# Side-chain swaps in a minibinder against ribosomal protein uS17

The binder covered a face of bacterial small ribosomal subunit protein uS17 built mostly of strands, where hydrophobic side chains lay among arginines and glutamates. It was a helical minibinder of 78 residues. All complexes here were modelled, and every binding outcome is a prediction drawn from those models.

Target sequence: MAELQKDTSAATRGENLQRHSRKTRVGMVVSDKMQKTVVVSIERRVQHPVYGKMVRRTKKLKAHDEQNEAKTGDTVRIMETRPLSKDKRWRVVEIIERAR

Starting binder: DIIEFYYKVVKYFEEKGDTFYVEIVKRIGARAEKKVIKVLKNPGLSKKEKREEVKKILKKAKEKIVRVVEIVMESEDD

Structure prediction before any mutation:
């Protein structure tokens, strides 16, 4: 609680509560070669900047995997978290389906 | 009925063009089918034990598919 004053003073229910703004995604692990880190592929809908219609884009995210449990091909749930490194802002919270 | 639910979910994602999530749901179904077949072929289980284990496998598969659908639908509202 004492550290919340520098979080832009957004003490209302939605602006500073990280667990309420923490997003989760379903994706597939595409790399497990790093220690405590997996690369997870997700699909997003984005509006095409020229044509205006919605298109689907694949995005790869680094997610923390403390136990090195997730393996390539697994379907996982990842959750947005505080930055754990320069480009790692997700963590694996659940393995929904294993490849093997 | 789990089979009816499975096809409704596959249809839901197919109609939206979400082929990525169609594949995820199909993998869950395929793994559950393999587990069911393995149980039915196990000579060490009684008929009652086979029915109970199949029900457990299908319940778990449904729960996984529901979880995928819930997360994907919630993320679309982000």

Each variant was built on and compared with the reference, meaning the best design up to that point. Swapped residues always belong to the binder.

## 1. Position 75

The first variant put tyrosine in place of Ser75, a third-helix residue that packed against target Arg25. The swap was predicted to impair binding. Tyrosine still lay against Arg25, but elsewhere binder Asp18 lost its salt bridge to target Arg56. The larger side chain may have shifted the binder without adding a new partner.

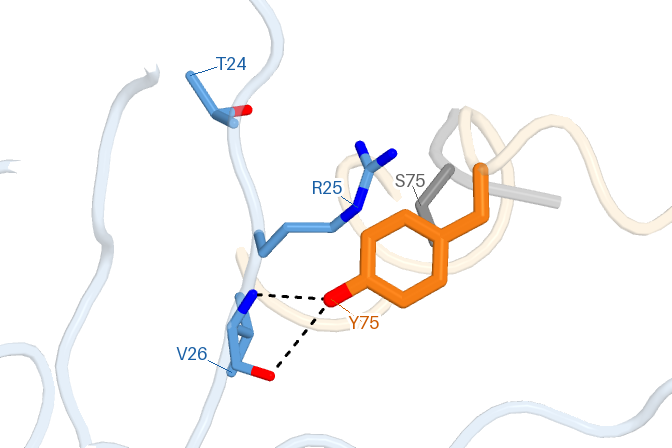
Tyrosine (orange) in place of Ser75 (gray), with target Thr24, Arg25 and Val26 in blue. Here and below, any dashes link polar atoms that lie close in one sampled model; the description keeps to bonds found in a majority of the models.

## 2. Position 24

Leucine went in place of Ile24, which rested on target Thr75 from the second helix. The modelled interface deteriorated sharply, and the binder could not be placed reliably. The two residues are equal in size and differ in branching, so this spot probably depends on shape as well as hydrophobicity.

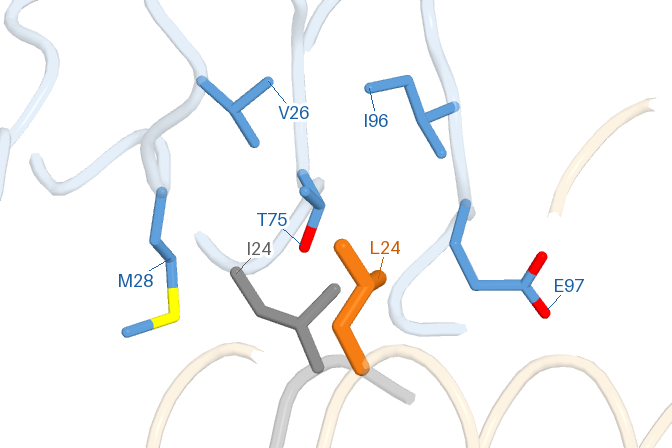
Leucine in place of Ile24, with target Val26, Met28 and Thr75.

## 3. Position 18

This variant had tyrosine in place of Asp18, a loop residue that formed a salt bridge with target Arg56 but sat near the like charge of Glu43. The swap was predicted to improve binding, and the variant became the reference. Tyr18 packed against target Arg45, and binder Tyr21 gained a hydrogen bond to the Glu43 backbone. Relief of the repulsion may have outweighed the lost salt bridge.

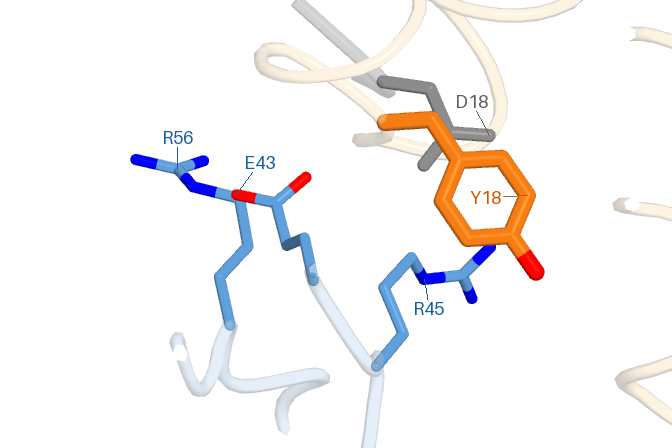
Tyrosine in place of Asp18, with target Glu43, Arg45 and Arg56.

## 4. Positions 31 and 67

Glutamate in place of Arg31 came with tryptophan in place of Arg67. Arg31, in the second helix, paired with target Glu97 and hydrogen-bonded to the backbone from Arg98 to Arg100. Arg67, in the third, paired with target Glu94 while lying near Arg77. A large predicted loss followed, with no dependable pose. Removing both salt bridges and bringing an acid toward Glu97 plausibly explains it, though neither swap was tested alone.

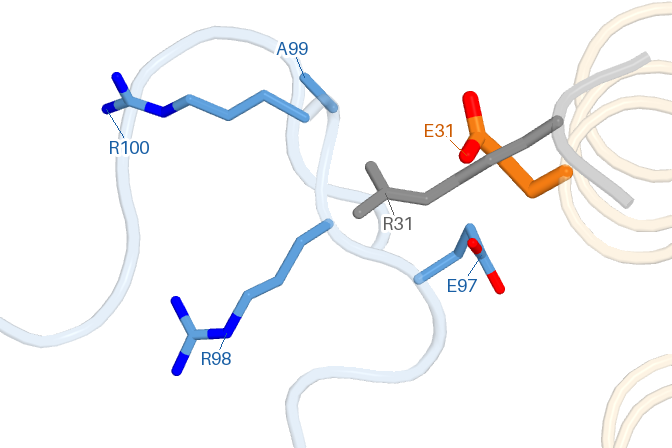
Glutamate in place of Arg31, with target Glu97, Arg98, Ala99 and Arg100.

## 5. Positions 20 and 78

Histidine stood in place of Phe20, and tryptophan in place of Asp78. Phe20, in the second helix, covered target Gly27, Ser41, Ile42 and Glu43, while the terminal Asp78 touched Lys23 and formed a salt bridge with Arg25. The variant was expected to be a weaker binder. His20 hydrogen-bonded to Ser41 but left Gly27 and Ile42, and Trp78 found no lasting partner. Either reduced packing or the missing salt bridge could have been responsible.

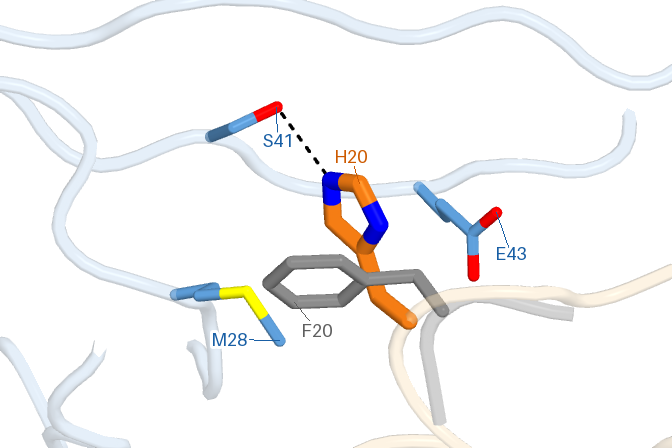
Histidine in place of Phe20, with target Met28, Ser41 and Glu43 and the old binder laid onto the new pose.

## 6. Positions 16 and 64

The swaps were leucine in place of Lys16 and alanine in place of Lys64. Lys16, in the first helix, made a backbone hydrogen bond to target Arg45. Lys64, in the third, lay on target Ile96 and paired with Glu97. Together the swaps were predicted to stabilize the complex, and both were carried forward. Leu16 only grazed Arg56, Ala64 packed on Ile96 and Glu97, and binder Arg67 now reached Ile96. Less positive charge near the target's arginines, or a closer approach of the third helix, may have helped.

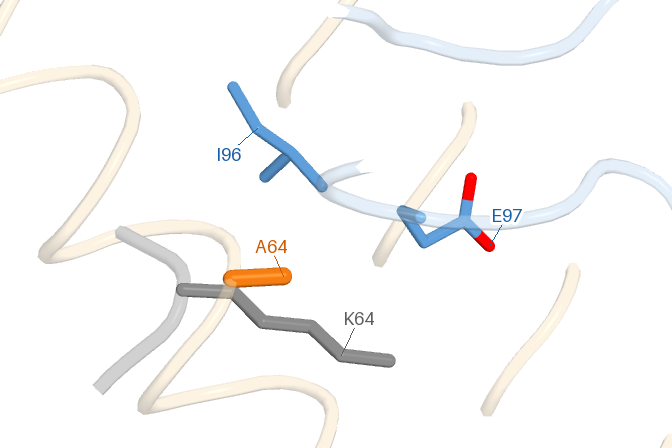
Alanine in place of Lys64, with target Ile96 and Glu97.

## 7. Positions 20 and 27

This variant combined lysine in place of Phe20 with isoleucine in place of Arg27. Both original second-helix residues touched target Met28, and Phe20 also met Ser41, Ile42, Glu43 and Thr58. The pair was predicted to destabilize the complex severely, and no trustworthy pose emerged. A flexible, charged chain probably made a poor substitute for the ring, although the swap at 27 may have contributed.

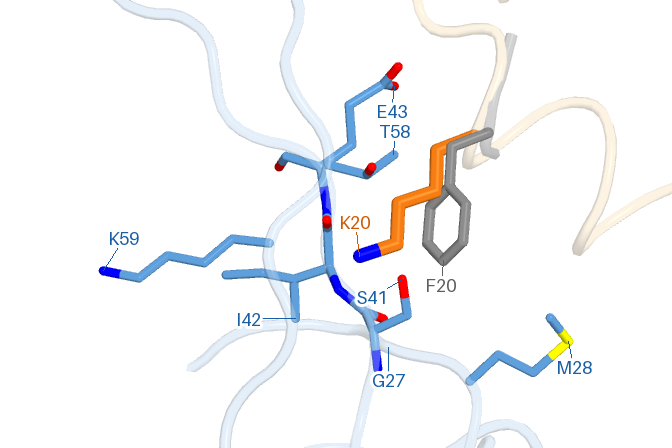
Lysine in place of Phe20, laid onto the earlier pose, with target Met28, Ser41, Ile42, Glu43 and Thr58.

## 8. Position 24

Tyrosine was tried in place of Ile24, still in contact with target Thr75. The variant was expected to be a much weaker binder, and its placement was uncertain. The long ring with its polar tip presumably fitted poorly where the compact isoleucine had sat.

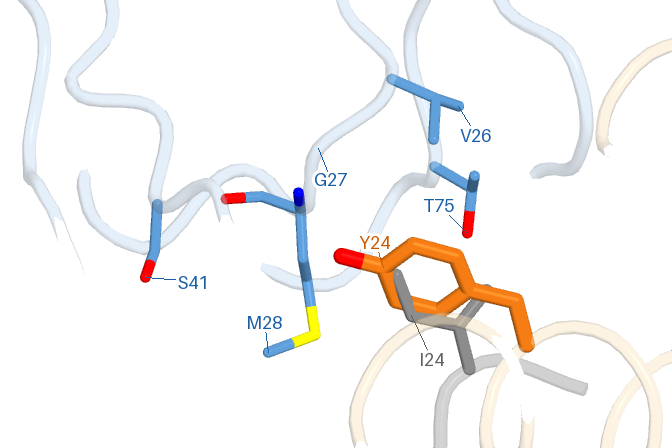
Tyrosine in place of Ile24, with target Val26, Gly27, Met28 and Thr75.

## 9. Position 17

Aspartate went in place of Gly17, a loop residue that only brushed target Glu43 and Arg56. Predicted binding was essentially unchanged, and the reference stayed. Asp17 remained at the fringe of Arg56, apparently too peripheral for its charge to matter. Binder Tyr21 lost its hydrogen bonds to the target backbone without evident cost.

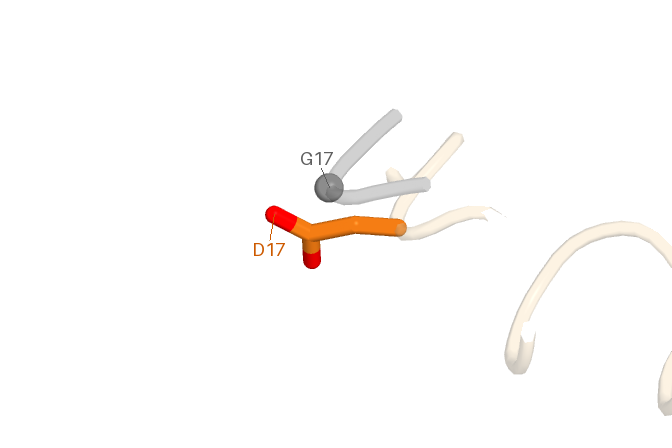
Aspartate in place of Gly17, with no target residue near enough to be drawn.

## 10. Position 71

The swap was tyrosine in place of Ile71, which packed from the third helix against target Arg25, Val26 and Arg77. The modelled interface held about level, so isoleucine was retained. Tyr71 kept Arg25 and Val26, while binder Tyr21, Val68 and Val72 came off Val26. The ring may simply have replaced the packing it displaced.

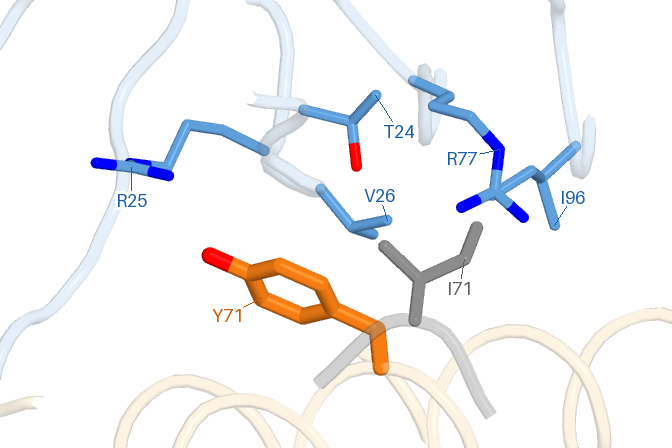
Tyrosine in place of Ile71, with target Arg25, Val26 and Arg77.

## 11. Position 18

Serine was put in place of Tyr18, which in the current reference packed against and hydrogen-bonded to target Arg56. The result was a predicted gain, making this the new reference. Ser18 stayed against Arg56 and hydrogen-bonded to Glu43. Binder Glu76 reached target Arg45, though Tyr21 lost contacts. Both tyrosine and serine avoided aspartate's repulsion of Glu43, and the shorter residue probably positioned its hydroxyl better.

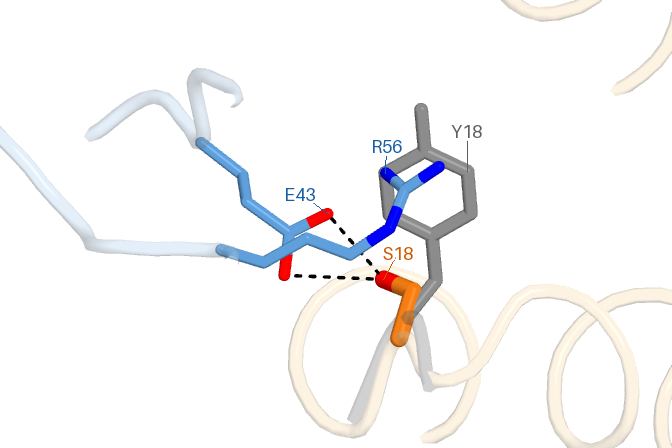
Serine in place of Tyr18, with target Glu43 and Arg56.

## 12. Position 36

This variant carried isoleucine in place of Val36, a second-helix residue with no persistent target contact. No appreciable change in binding was predicted, and the swap was not kept. Ile36 also stayed clear of the target, which likely explains the indifference.

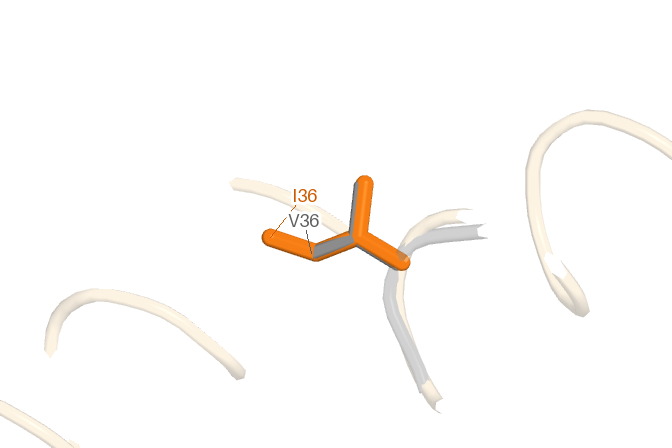
Isoleucine in place of Val36, with the old binder laid onto the new pose and no target residue in range.

## 13. Positions 17 and 20

Serine in place of Gly17 accompanied lysine in place of Phe20. The glycine skimmed target Arg56, and the phenylalanine lay on Ser41, Ile42 and Glu43. The pair was predicted to impair binding greatly, leaving no credible pose. Position 17 had tolerated aspartate and Lys20 had featured in an earlier large predicted loss, so lysine was the likelier cause, though it was not isolated.

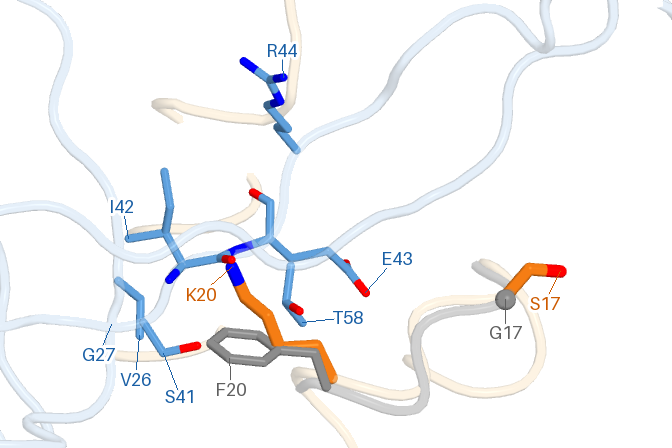
Lysine in place of Phe20 and serine in place of Gly17, laid onto the earlier pose, with target Ser41, Ile42 and Glu43.

## 14. Position 68

Tryptophan was set in place of Val68, a third-helix residue touching target Val26 and Ile96. The modelled interface deteriorated drastically, and the binder found no convincing position. Valine likely filled a snug hydrophobic space that could not hold an indole ring.

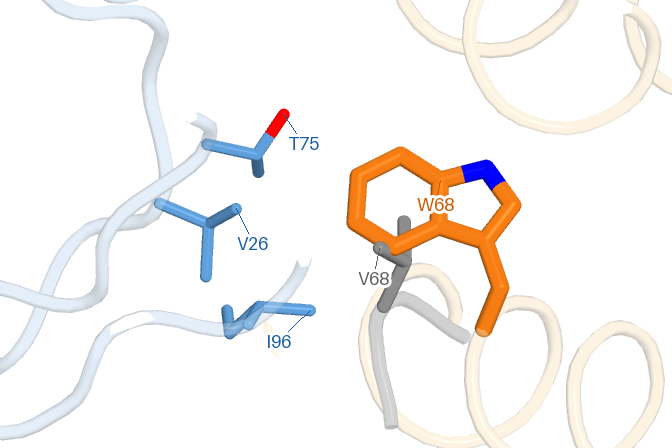
Tryptophan in place of Val68, with target Val26, Thr75 and Ile96.

## 15. Positions 24 and 75

Here lysine stood in place of Ile24, and alanine in place of Ser75. Ile24 lightly touched target Val26 and Thr75, and Ser75 lay against Arg25. The predicted loss was large, with no reliable pose. A charge beside Val26 seems the more probable cause, given the earlier sensitivity of position 24, but the alanine cannot be excluded.

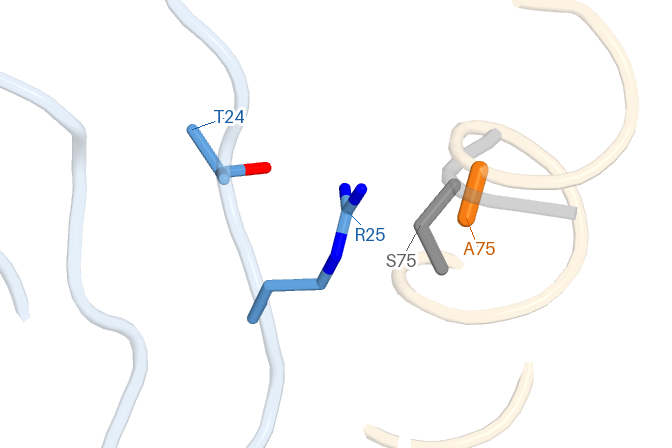
Alanine in place of Ser75, laid onto the earlier pose, with target Thr24 and Arg25.

## 16. Positions 16 and 20

Glutamate in place of Leu16 was paired with methionine in place of Phe20. The Leu16 backbone hydrogen-bonded to target Arg56, and Phe20 covered Ser41, Ile42 and Glu43. This variant was expected to bind far more weakly. Met20 kept those partners, Glu16 merely grazed Arg45, and binder Ala64 and Arg67 came off target Ile96. Methionine may pack less firmly than a flat ring, but the contacts do not fully explain so large a drop.

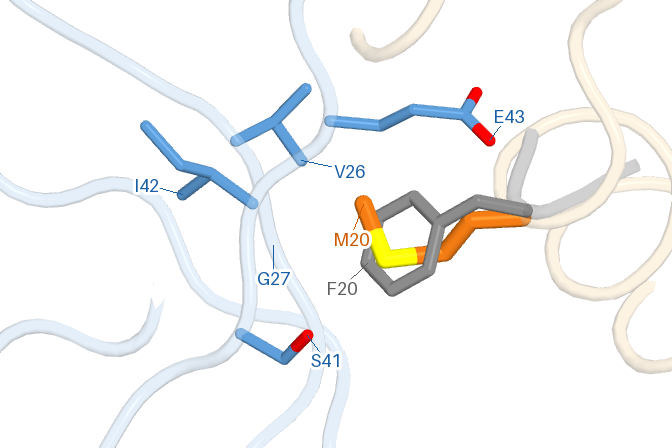
Methionine in place of Phe20, with target Ser41, Ile42 and Glu43 and the old binder laid onto the new pose.

## 17. Position 24

Phenylalanine went in place of Ile24, which made light contact with target Val26 and Thr75. The swap was predicted to destabilize the complex. Phe24 packed on Gly27, Met28 and Thr75, but binder Ala64 left target Ile96 and Arg67 no longer packed on Glu94. The ring may have gained local contact by nudging the third helix out of position, again suggesting that isoleucine's shape mattered.

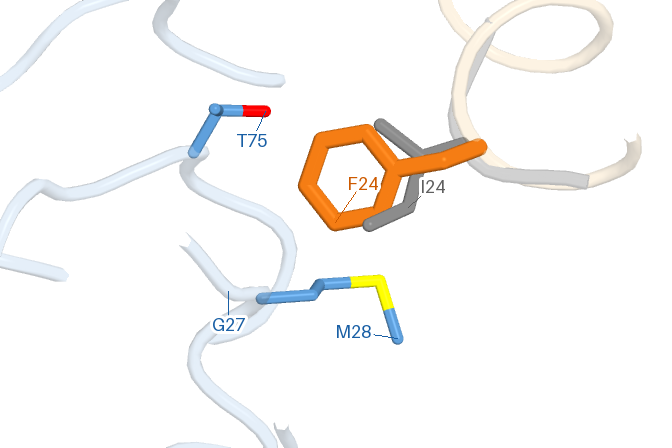
Phenylalanine in place of Ile24, with target Gly27, Met28 and Thr75 and the old binder laid onto the new pose.

## What the predictions favor

The best design was variant 11, with leucine in place of Lys16, serine in place of Asp18 and alanine in place of Lys64. Its modelled interface was confident, and it was expected to be a much stronger binder than the starting design.

Final binder: DIIEFYYKVVKYFEELGSTFYVEIVKRIGARAEKKVIKVLKNPGLSKKEKREEVKKILKKAKEAIVRVVEIVMESEDD

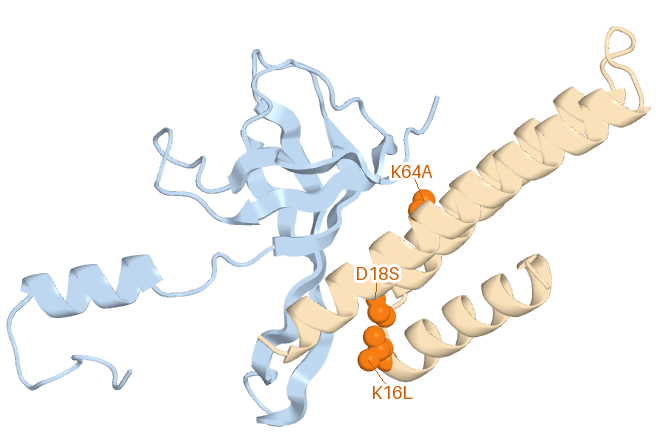
The final complex, with the target in pale blue, the binder in pale orange and side chains that differ from the start as orange spheres.

The predictions favored a closely fitted hydrophobic center: isoleucine at binder position 24, valine at 68 against target Val26 and Ile96, and phenylalanine at 20 over target Ser41 to Glu43. The evidence for Phe20 came only from paired swaps. Position 71 accepted isoleucine or tyrosine.

At the rim, the models preferred a small, neutral hydrogen-bond donor at 18, beside target Glu43. Leucine at 16 with alanine at 64 was favored over the two lysines. Salt bridges from binder Arg31, Arg67, Glu76 and Asp78 to target Glu97, Glu94, Arg45 and Arg25, respectively, appear worth keeping, though none was tested alone.

The predictions argued against large rings at 68 and 75, lysine at 20, an acid at 18, and every replacement tried for Ile24, even leucine.